An arginine projecting from a loop marks one surface of the target, an EthD domain-containing protein from Nocardioidaceae. It shares this site with other arginines and with aromatic side chains, and the binder facing it is a nanobody. All structures and binding effects described here are computed, and none has been measured in an experiment.

Target sequence: MKVGILGSCVSRDAFGLHEDALGKPAAYFARSALASVMSPTPFTGVDLSAISSPFQRSVVAMDLEKAFVPWLETADVDLLVVDCIEERFALVVAPDGGTATRSSEFVSAGADISHCELVRPNTPDALARWTAAWARFVAAVDAAGIRERVRINRVRWATEFDGPGAEFPAFYNPQRIRRSNEFLESVHARMEQDLEPEQFWRYDDAELLAASQHQWGPAPFHYTPAFYRRFVQHVTGGPAGGPRP

Starting nanobody: QVQLVESGGGLVQPGGSLRLSCAASGFTFSFFNMNWVRQPPGKGLEWVSGIFQKGDDTTYADSVEGRFTIIRDNDKKMVYLQMTSLKTEDTAVYYCAKDNGDMGISGGGIGNGLSEGQGTQVTVSS

Backbone model:
């Protein structure tokens, strides 16, 4: 199964946890908000050598250089999995229209963005830009002949843990979680106008709890093992509660 | 190096008012959202309030909404927390915090989403 991912650790981690069932993804475009990914204008002037990890450099470079759309035009994938967790990042918009995703990796490169506009996540402007980008995404997957291969990993930020003894960091406060979930509902509702119901990977409330013990620590999108097992079943087409041979 | 210096704490009776100040240096202040968080006695950090980089949008914890007002002055690189109708439950060390943005570190780890100062004590006691 050749799987491309436009998303985050929410869609990527199951491949590491269940390598025997899933193998490795064919492509992974991370740290990218859709309005940046689908922007026609590269963001320039960033010295990527300041980013220490080769992997982190690569994902930032792909965002800045607008690598997703050219890749999509010739993509050889059985599924393109999309999640919206990276919409939590702000956008950086240069005066020439160059757009970037303000991930921690982007910030660590130390580029001077004092002349740019910042578009805050979870705002009407962010939603408007996402909506225009989504229309371009649909056109691009149609042109590539793979619209029917798109799958939405339809998650929400958890508000509760699976057990006692864990708290979200103060940064993930209740109002940030609430606003993020309102934004996710808006973008998922818009996607539903263009995709079939079978293209949405859904989870039970118990599967969307935050894990009190997670390899990356407590966060609203660091889920329990049950979530990642359900993800495997979505990829492999198995029934709930059991994989197929 | 990021420096955040809080001041204005003190002892106040229930129903009283207090204004906290935070002086920021070592970063481009106007690029970052700012927050107040607090640590009540024997508890972890609790988020109190946030203000967006331009000062055009503010957020509050349910327990303080309507009583506390967050304000920023980008020219002076200052954040304020105006507290009114104080309750004994508001007793805590209050920290000003730089919002680093969502810092989902490589490999999915939790980065420093907030950078806090040294804190100022607020005690509400009858």
């Amino acid at each position: 199964m050749k799987v491309g991912i436009l998303g985050s650790c929410v869609s990527r981690d199951a491949f590491g946890l269940h390598e025997d069932a899933l193998g490795k993804p064919a492509a992974y475009f991370a740290r990218s908000a859709l309005a940046s990914v689908m922007s026609p204008t590269p963001f320039t002037g960033v010295d990527l050598s300041a980013i220490s990890s080769p992997f982190q450099r690569s994902v930032v470079a792909m965002d800045l250089e607008k690598a997703f759309v050219p890749w999509l035009e010739t993509a050889d994938v059985d599924l393109l999995v999309v999640d919206c967790i990276e919409e939590r990042f702000a956008l950086v918009v240069a005066p020439d229209g160059g757009t970037a995703t303000r991930s921690s990796e982007f910030v660590s490169a130390g580029a001077d963005i004092s002349h740019c506009e910042l578009v805050r996540p979870n705002t009407p402007d962010a939603l408007a830009r996402w909506t225009a980008a989504w229309a371009r995404f649909v056109a691009a997957v149609d042109a590539a002949g793979i619209r029917e291969r798109v799958r939405i990993n339809r998650v929400r930020w958890a508000t509760e843990f699976d057990g006692p003894g864990a708290e979200f960091p103060a940064f993930y406060n209740p109002q940030r979680i609430r606003r993020s979930n309102e934004f996710l509902e808006s973008v998922h509702a818009r996607m539903e106008q263009d995709l079939e119901p079978e293209q949405f990977w859904r989870y039970d409330d118990a599967e969307l709890l935050a894990a009190s013990q997670h390899q990356w620590g407590p966060a609203p999108f660091h889920y329990t093992p049950a979530f990642y097992r359900r993800f495997v079943q979505h990829v492999t087409g198995g029934p709930a509660g059991g994989p197929r041979p | 190096q990021v420096q955040l210096v809080e001041s204005g704490g003190g002892l106040v009776q229930p129903g009283g008012s207090l204004r906290l100040s935070c002086a920021a240096s070592g970063f481009t202040f106007s690029f970052f959202n700012m927050n107040w968080v607090r640590q009540p006695p024997g508890k972890g950090l609790e988020w109190v309030s946030g203000i967006f980089q331009k000062g055009d949008d503010t957020t509050y914890a349910d327990s303080v909404e309507g009583r506390f007002t967050i304000i920023r002055d980008n020219d002076k690189k200052m954040v304020y927390l105006q507290m009114t109708s104080l309750k004994t439950e508001d007793t805590a060390v209050y920290y000003c915090a730089k919002d680093n943005g969502d810092m989902g570190i490589s490999g999915g780890g939790i980065g420093n989403g907030l950078s806090e100062g040294q804190g100022t004590q607020v005690t509400v006691s009858s």

Residues are numbered sequentially along each chain, without an antibody numbering scheme. Each mutant is made from, and compared with, the best design so far, called the reference.

The first mutant, S106D, alters a serine in the nanobody's third binding loop (CDR3) that hydrogen-bonds to target Gln56. It ranks lower than the starting design, which remains the reference. The mutant cannot be placed reliably on the target, so its contacts offer no explanation.

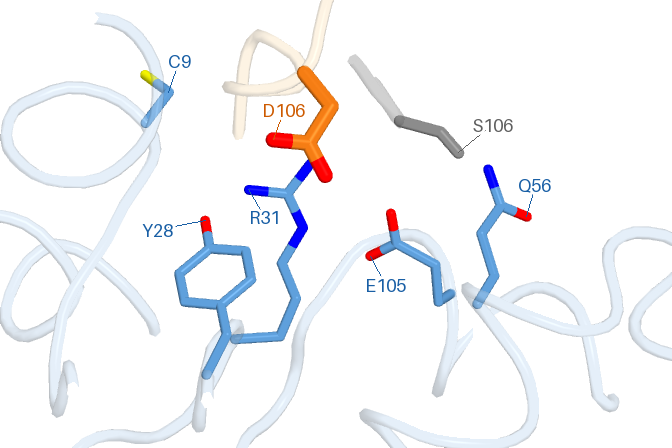
S106D is overlaid on the earlier pose, with the old side chain gray, the new one orange, and target residues including Arg31, Gln56 and Glu105 blue. Each close-up shows one of several predicted models, with close polar atoms joined by dashes; the text counts only contacts that most of the models share.

F31Q/N33D replaces two CDR1 residues: Phe31 rests against target Ile113 and Ser114, and Asn33 only grazes target Arg120. The modelled interaction gets much stronger, and this mutant becomes the reference. Asp33 forms a salt bridge with Arg120, which Gln31 just reaches. The nanobody shifts, so that its Gln53 gains a hydrogen bond to Arg120 while its Asp56 loses a salt bridge there. The new charge pair plausibly helps, although neither substitution is tested alone.

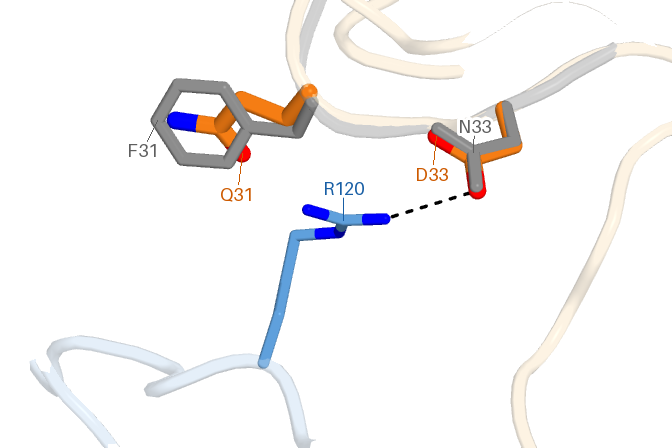
F31Q/N33D is shown beside target Arg120, with the old binder overlaid on the new pose.

In CDR2, F52S removes a ring that lies against target Arg120. The mutant ranks higher and is carried forward. Ser52 scarcely meets the arginine, but in the adjusted pose binder Asp57 forms a salt bridge with it, and binder Trp47 contacts target Gln175. The smaller side chain may let a charged partner approach Arg120.

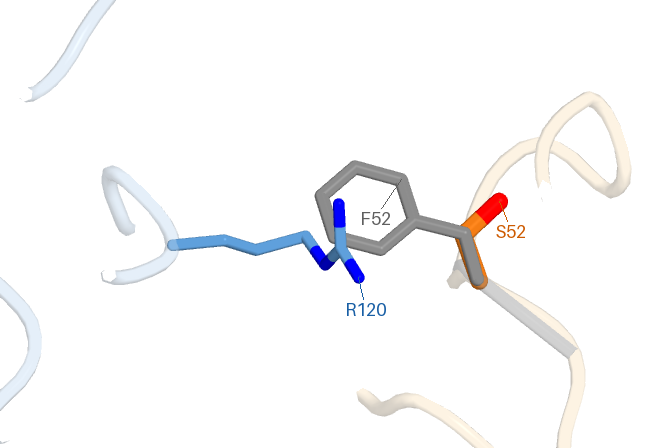
F52S is shown beside target Arg120, with the old binder overlaid on the new pose.

N100Y/S106M changes Asn100, which has a backbone hydrogen bond to target Arg102, and Ser106, now lightly touching target Cys9 and Arg31. This pair ranks far lower. Tyr100 keeps the backbone bond, and Met106 lies against target Arg31, Phe55 and Glu105. The added contacts do not explain the decline, and either larger side chain could be responsible.

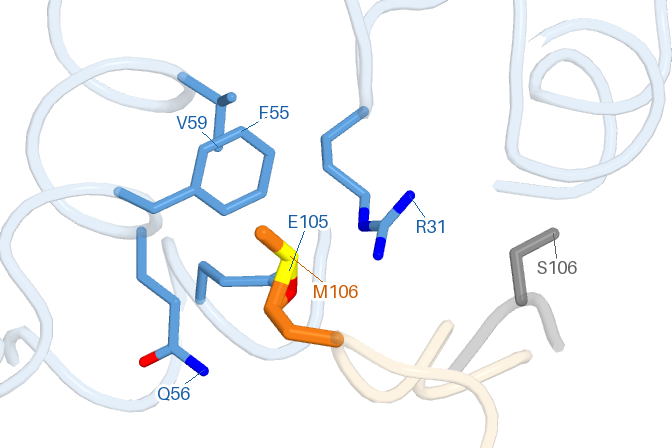
S106M is shown near target Arg31, Phe55 and Glu105, with the old binder overlaid on the new pose.

Q53T/L114F involves Gln53, hydrogen-bonded to target Arg120, and Leu114, which sits on target Ala170 and Phe171. The modelled interaction gets weaker. Phe114 keeps the leucine's partners, whereas Thr53 loses the hydrogen bond. Threonine may be too short to reach the arginine well, though its effect cannot be separated from that of Phe114.

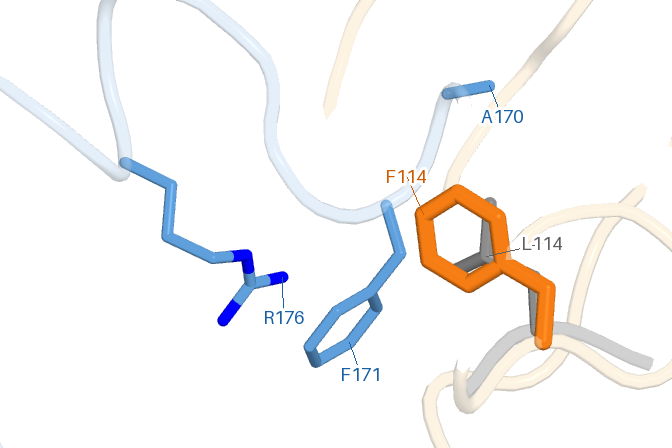
L114F is shown with target Ala170, Phe171 and Arg176.

I105G removes a CDR3 side chain that only brushes target Arg31 and Ser104. The mutant ranks higher and becomes the reference. Gly105 makes marginal contact with target Trp216; elsewhere, binder Gln31 hydrogen-bonds to the backbone of target Ile113, and binder Ser52 settles against target Arg120. Shedding a bulky, little-used side chain may help the nanobody seat itself.

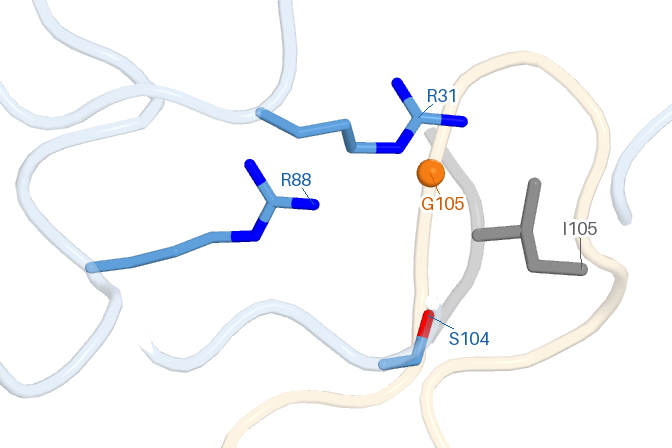
I105G is shown with target Arg31, Arg88 and Ser104.

D102G removes a CDR3 aspartate that forms a salt bridge with target Arg88, hydrogen-bonds to target Tyr172 and nestles against target Phe89 and Phe171. The result ranks lower. Gly102 hardly reaches Arg88 and Phe89, and the pose shifts. The likely cause is the loss of a carboxylate that suits both the arginine's charge and the tyrosine's hydroxyl.

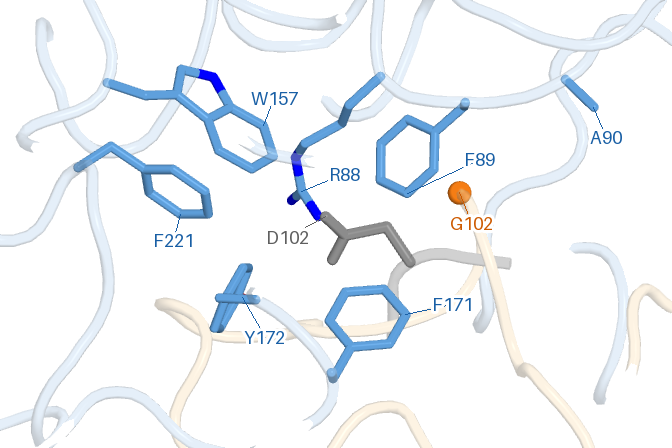
D102G is shown among target residues including Arg88, Phe89, Phe171 and Tyr172.

D57L puts leucine in place of the CDR2 aspartate that pairs with target Arg120 and Arg179. The modelled interaction gets much weaker. Leu57 finds no stable contact, the nanobody moves, and its Gln31 loses hydrogen bonds to the target backbone. Leucine resembles aspartate in shape but is nonpolar, which suggests that charge is what matters between these arginines.

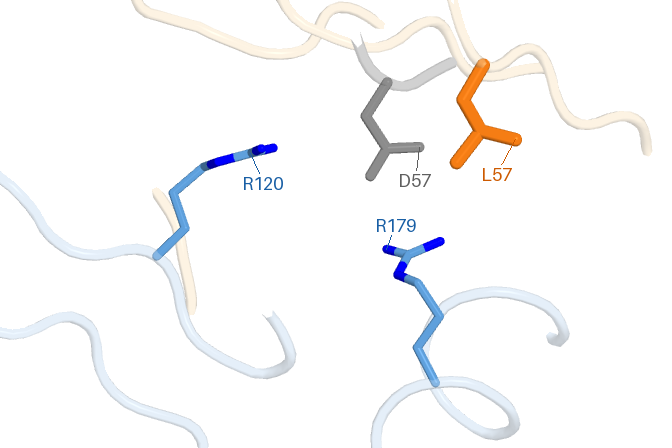
D57L is shown with target Arg120 and Arg179.

D102G/G111E again removes the partner of target Arg88, and also replaces Gly111, which skims target Pro169. The mutant ranks lower than the reference. Gly102 retains only faint contacts, and Glu111 has no consistent partner. An acid elsewhere in CDR3 apparently fails to make up for the lost aspartate.

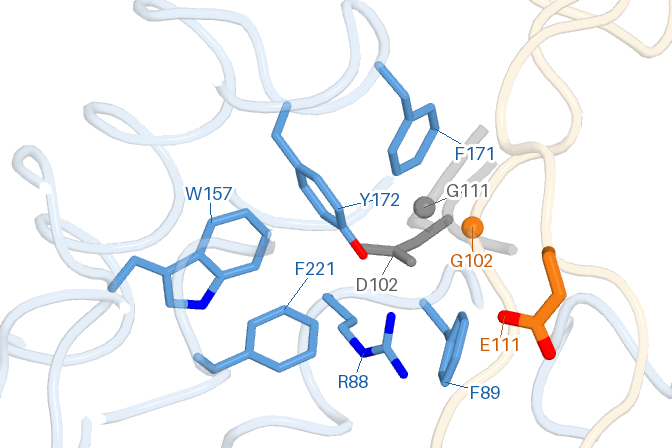
D102G/G111E is shown with target residues including Arg88, Phe89, Phe171 and Tyr172.

Near the start of CDR3, D99T replaces an aspartate that forms a salt bridge with Arg176 on a target helix. It ranks far lower. No dependable pose emerges, so the contacts of Thr99 are unknown, but a neutral side chain cannot preserve the charge pair, and this probably contributes.

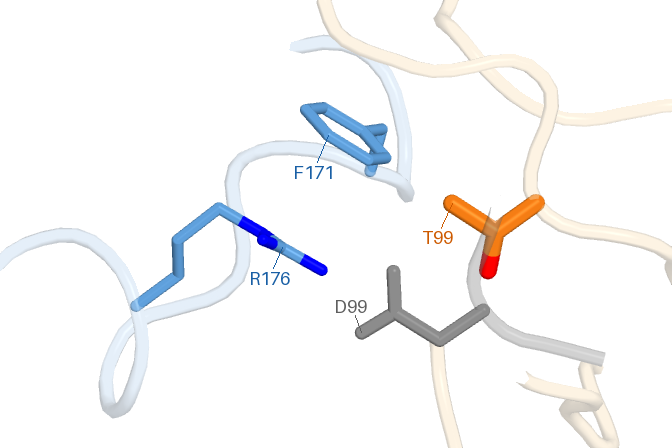
D99T is shown with target Phe171 and Arg176.

G101I adds a branched side chain where CDR3 passes lightly over target Arg102 and Phe171. The modelled interaction becomes much weaker. Ile101 contacts target Phe89, Ser103, Ser104 and Val107, but binder Gln31 loses its bonds to the target backbone and binder Asp33 no longer lies against target Arg120. Bulk here seems to gain local contact at the expense of the fit elsewhere.

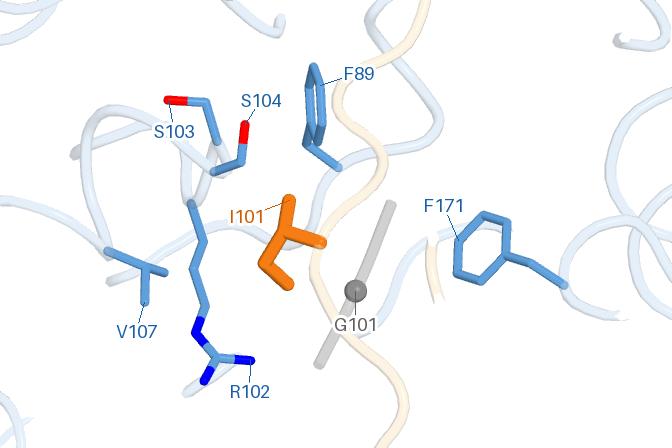
G101I is shown among target residues including Phe89, Ser103, Ser104 and Val107.

G105N/G108Y changes two CDR3 glycines, the first grazing target Trp216 and the second lacking a steady partner. The ranking is essentially unchanged, and the reference stays. Asn105 makes only glancing contacts, while Tyr108 rests on target Gly217 and Pro218. Either this extra contact is worth little or the substitutions offset each other.

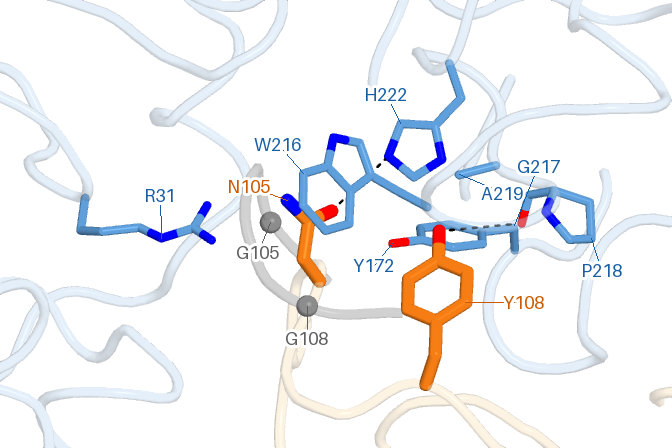
G105N/G108Y is shown near target Trp216, Gly217 and Pro218, with the old binder overlaid on the new pose.

G109P/L114F replaces Gly109, which has no lasting target contact, and Leu114, which lies on target Ala170 and Phe171. The mutant ranks higher, and both substitutions are carried forward. Pro109 sits against target Trp216, Phe114 keeps the existing contacts, and binder Ile110 now meets target Tyr172 and His222. Proline may stiffen the loop in a shape that fits these rings. Phe114 has appeared in both a lower-ranked and a higher-ranked pair, so its own contribution is unresolved.

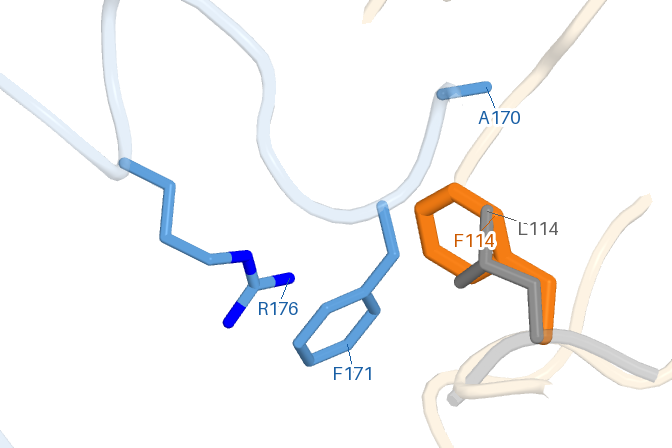
L114F is shown beside target Ala170, Phe171 and Arg176.

G101R introduces a long, positive side chain at the glycine bordering target Arg102 and Phe171. It ranks far lower. Arg101 comes close to the like charge of target Arg120, and binder Asp102 loses its salt bridge to target Arg88. Repulsion probably contributes, but since neutral isoleucine also fares badly, limited room may be the shared cause.

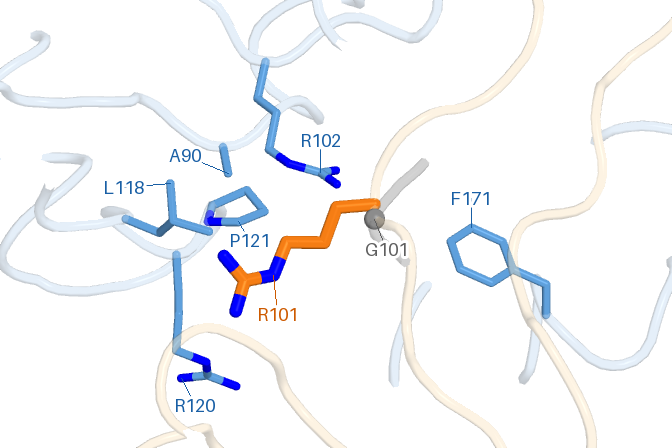
G101R is shown among target residues including Arg102, Arg120 and Phe171.

D102G/G104P alters two CDR3 residues that engage target Arg88, Asp102 through a salt bridge and Gly104 through a backbone hydrogen bond. The modelled interaction gets much weaker. Both links disappear, Pro104 finds no steady partner, and the pose shifts. The drop exceeds that for D102G alone, suggesting a further cost from proline's restricted backbone, although the reference has changed in between.

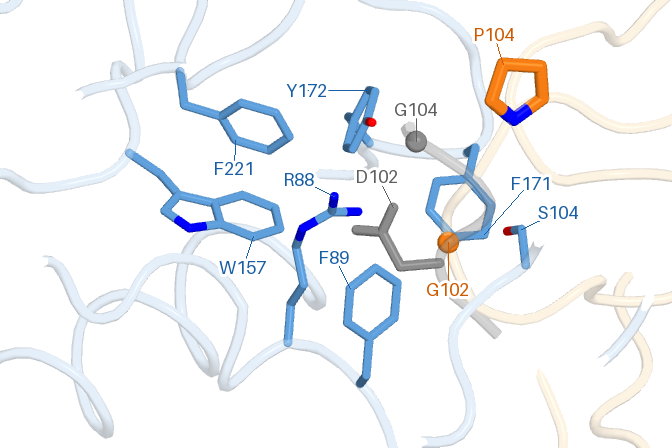
D102G/G104P is shown with target residues including Arg88, Ser104, Phe171 and Tyr172.

The best design overall carries F31Q/N33D/F52S/I105G/G109P/L114F. It ranks far higher than the starting nanobody, and its interface is predicted with confidence.

Final nanobody: QVQLVESGGGLVQPGGSLRLSCAASGFTFSQFDMNWVRQPPGKGLEWVSGISQKGDDTTYADSVEGRFTIIRDNDKKMVYLQMTSLKTEDTAVYYCAKDNGDMGGSGGPIGNGFSEGQGTQVTVSS

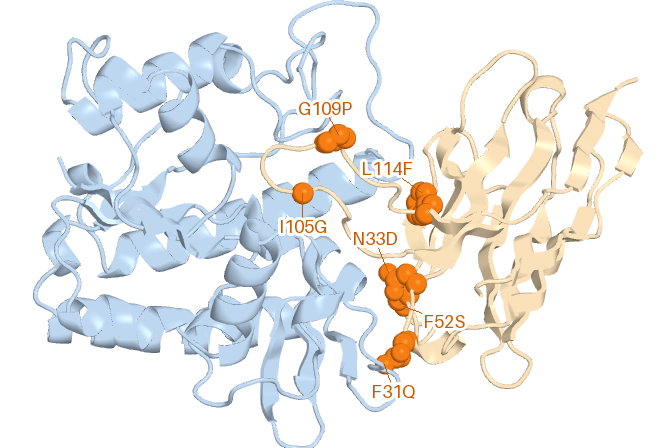
The final complex is shown with the target pale blue, the binder pale orange, and side chains that differ from the start as orange spheres.

The predictions favor a binder that meets this target's arginines with well-placed acids: Asp33 at target Arg120, Asp57 between Arg120 and Arg179, Asp99 at Arg176, and Asp102 at Arg88. Around these pairs, the favored design uses Gln53 to hydrogen-bond to target Arg120 and Gln31 to reach the backbone of target Ile113 and Cys116. Its nonpolar Pro109, Ile110 and Phe114 cover target rings, including Trp216, Tyr172 and Phe171, though their separate contributions are untested.

Small residues are preferred at binder positions 52 and 101, glycine is preferred to isoleucine at 105, and Gly104 is probably worth keeping for its backbone bond. The models disfavor removing the paired aspartates or putting bulk or positive charge at position 101, and they give no support to adding contact for its own sake.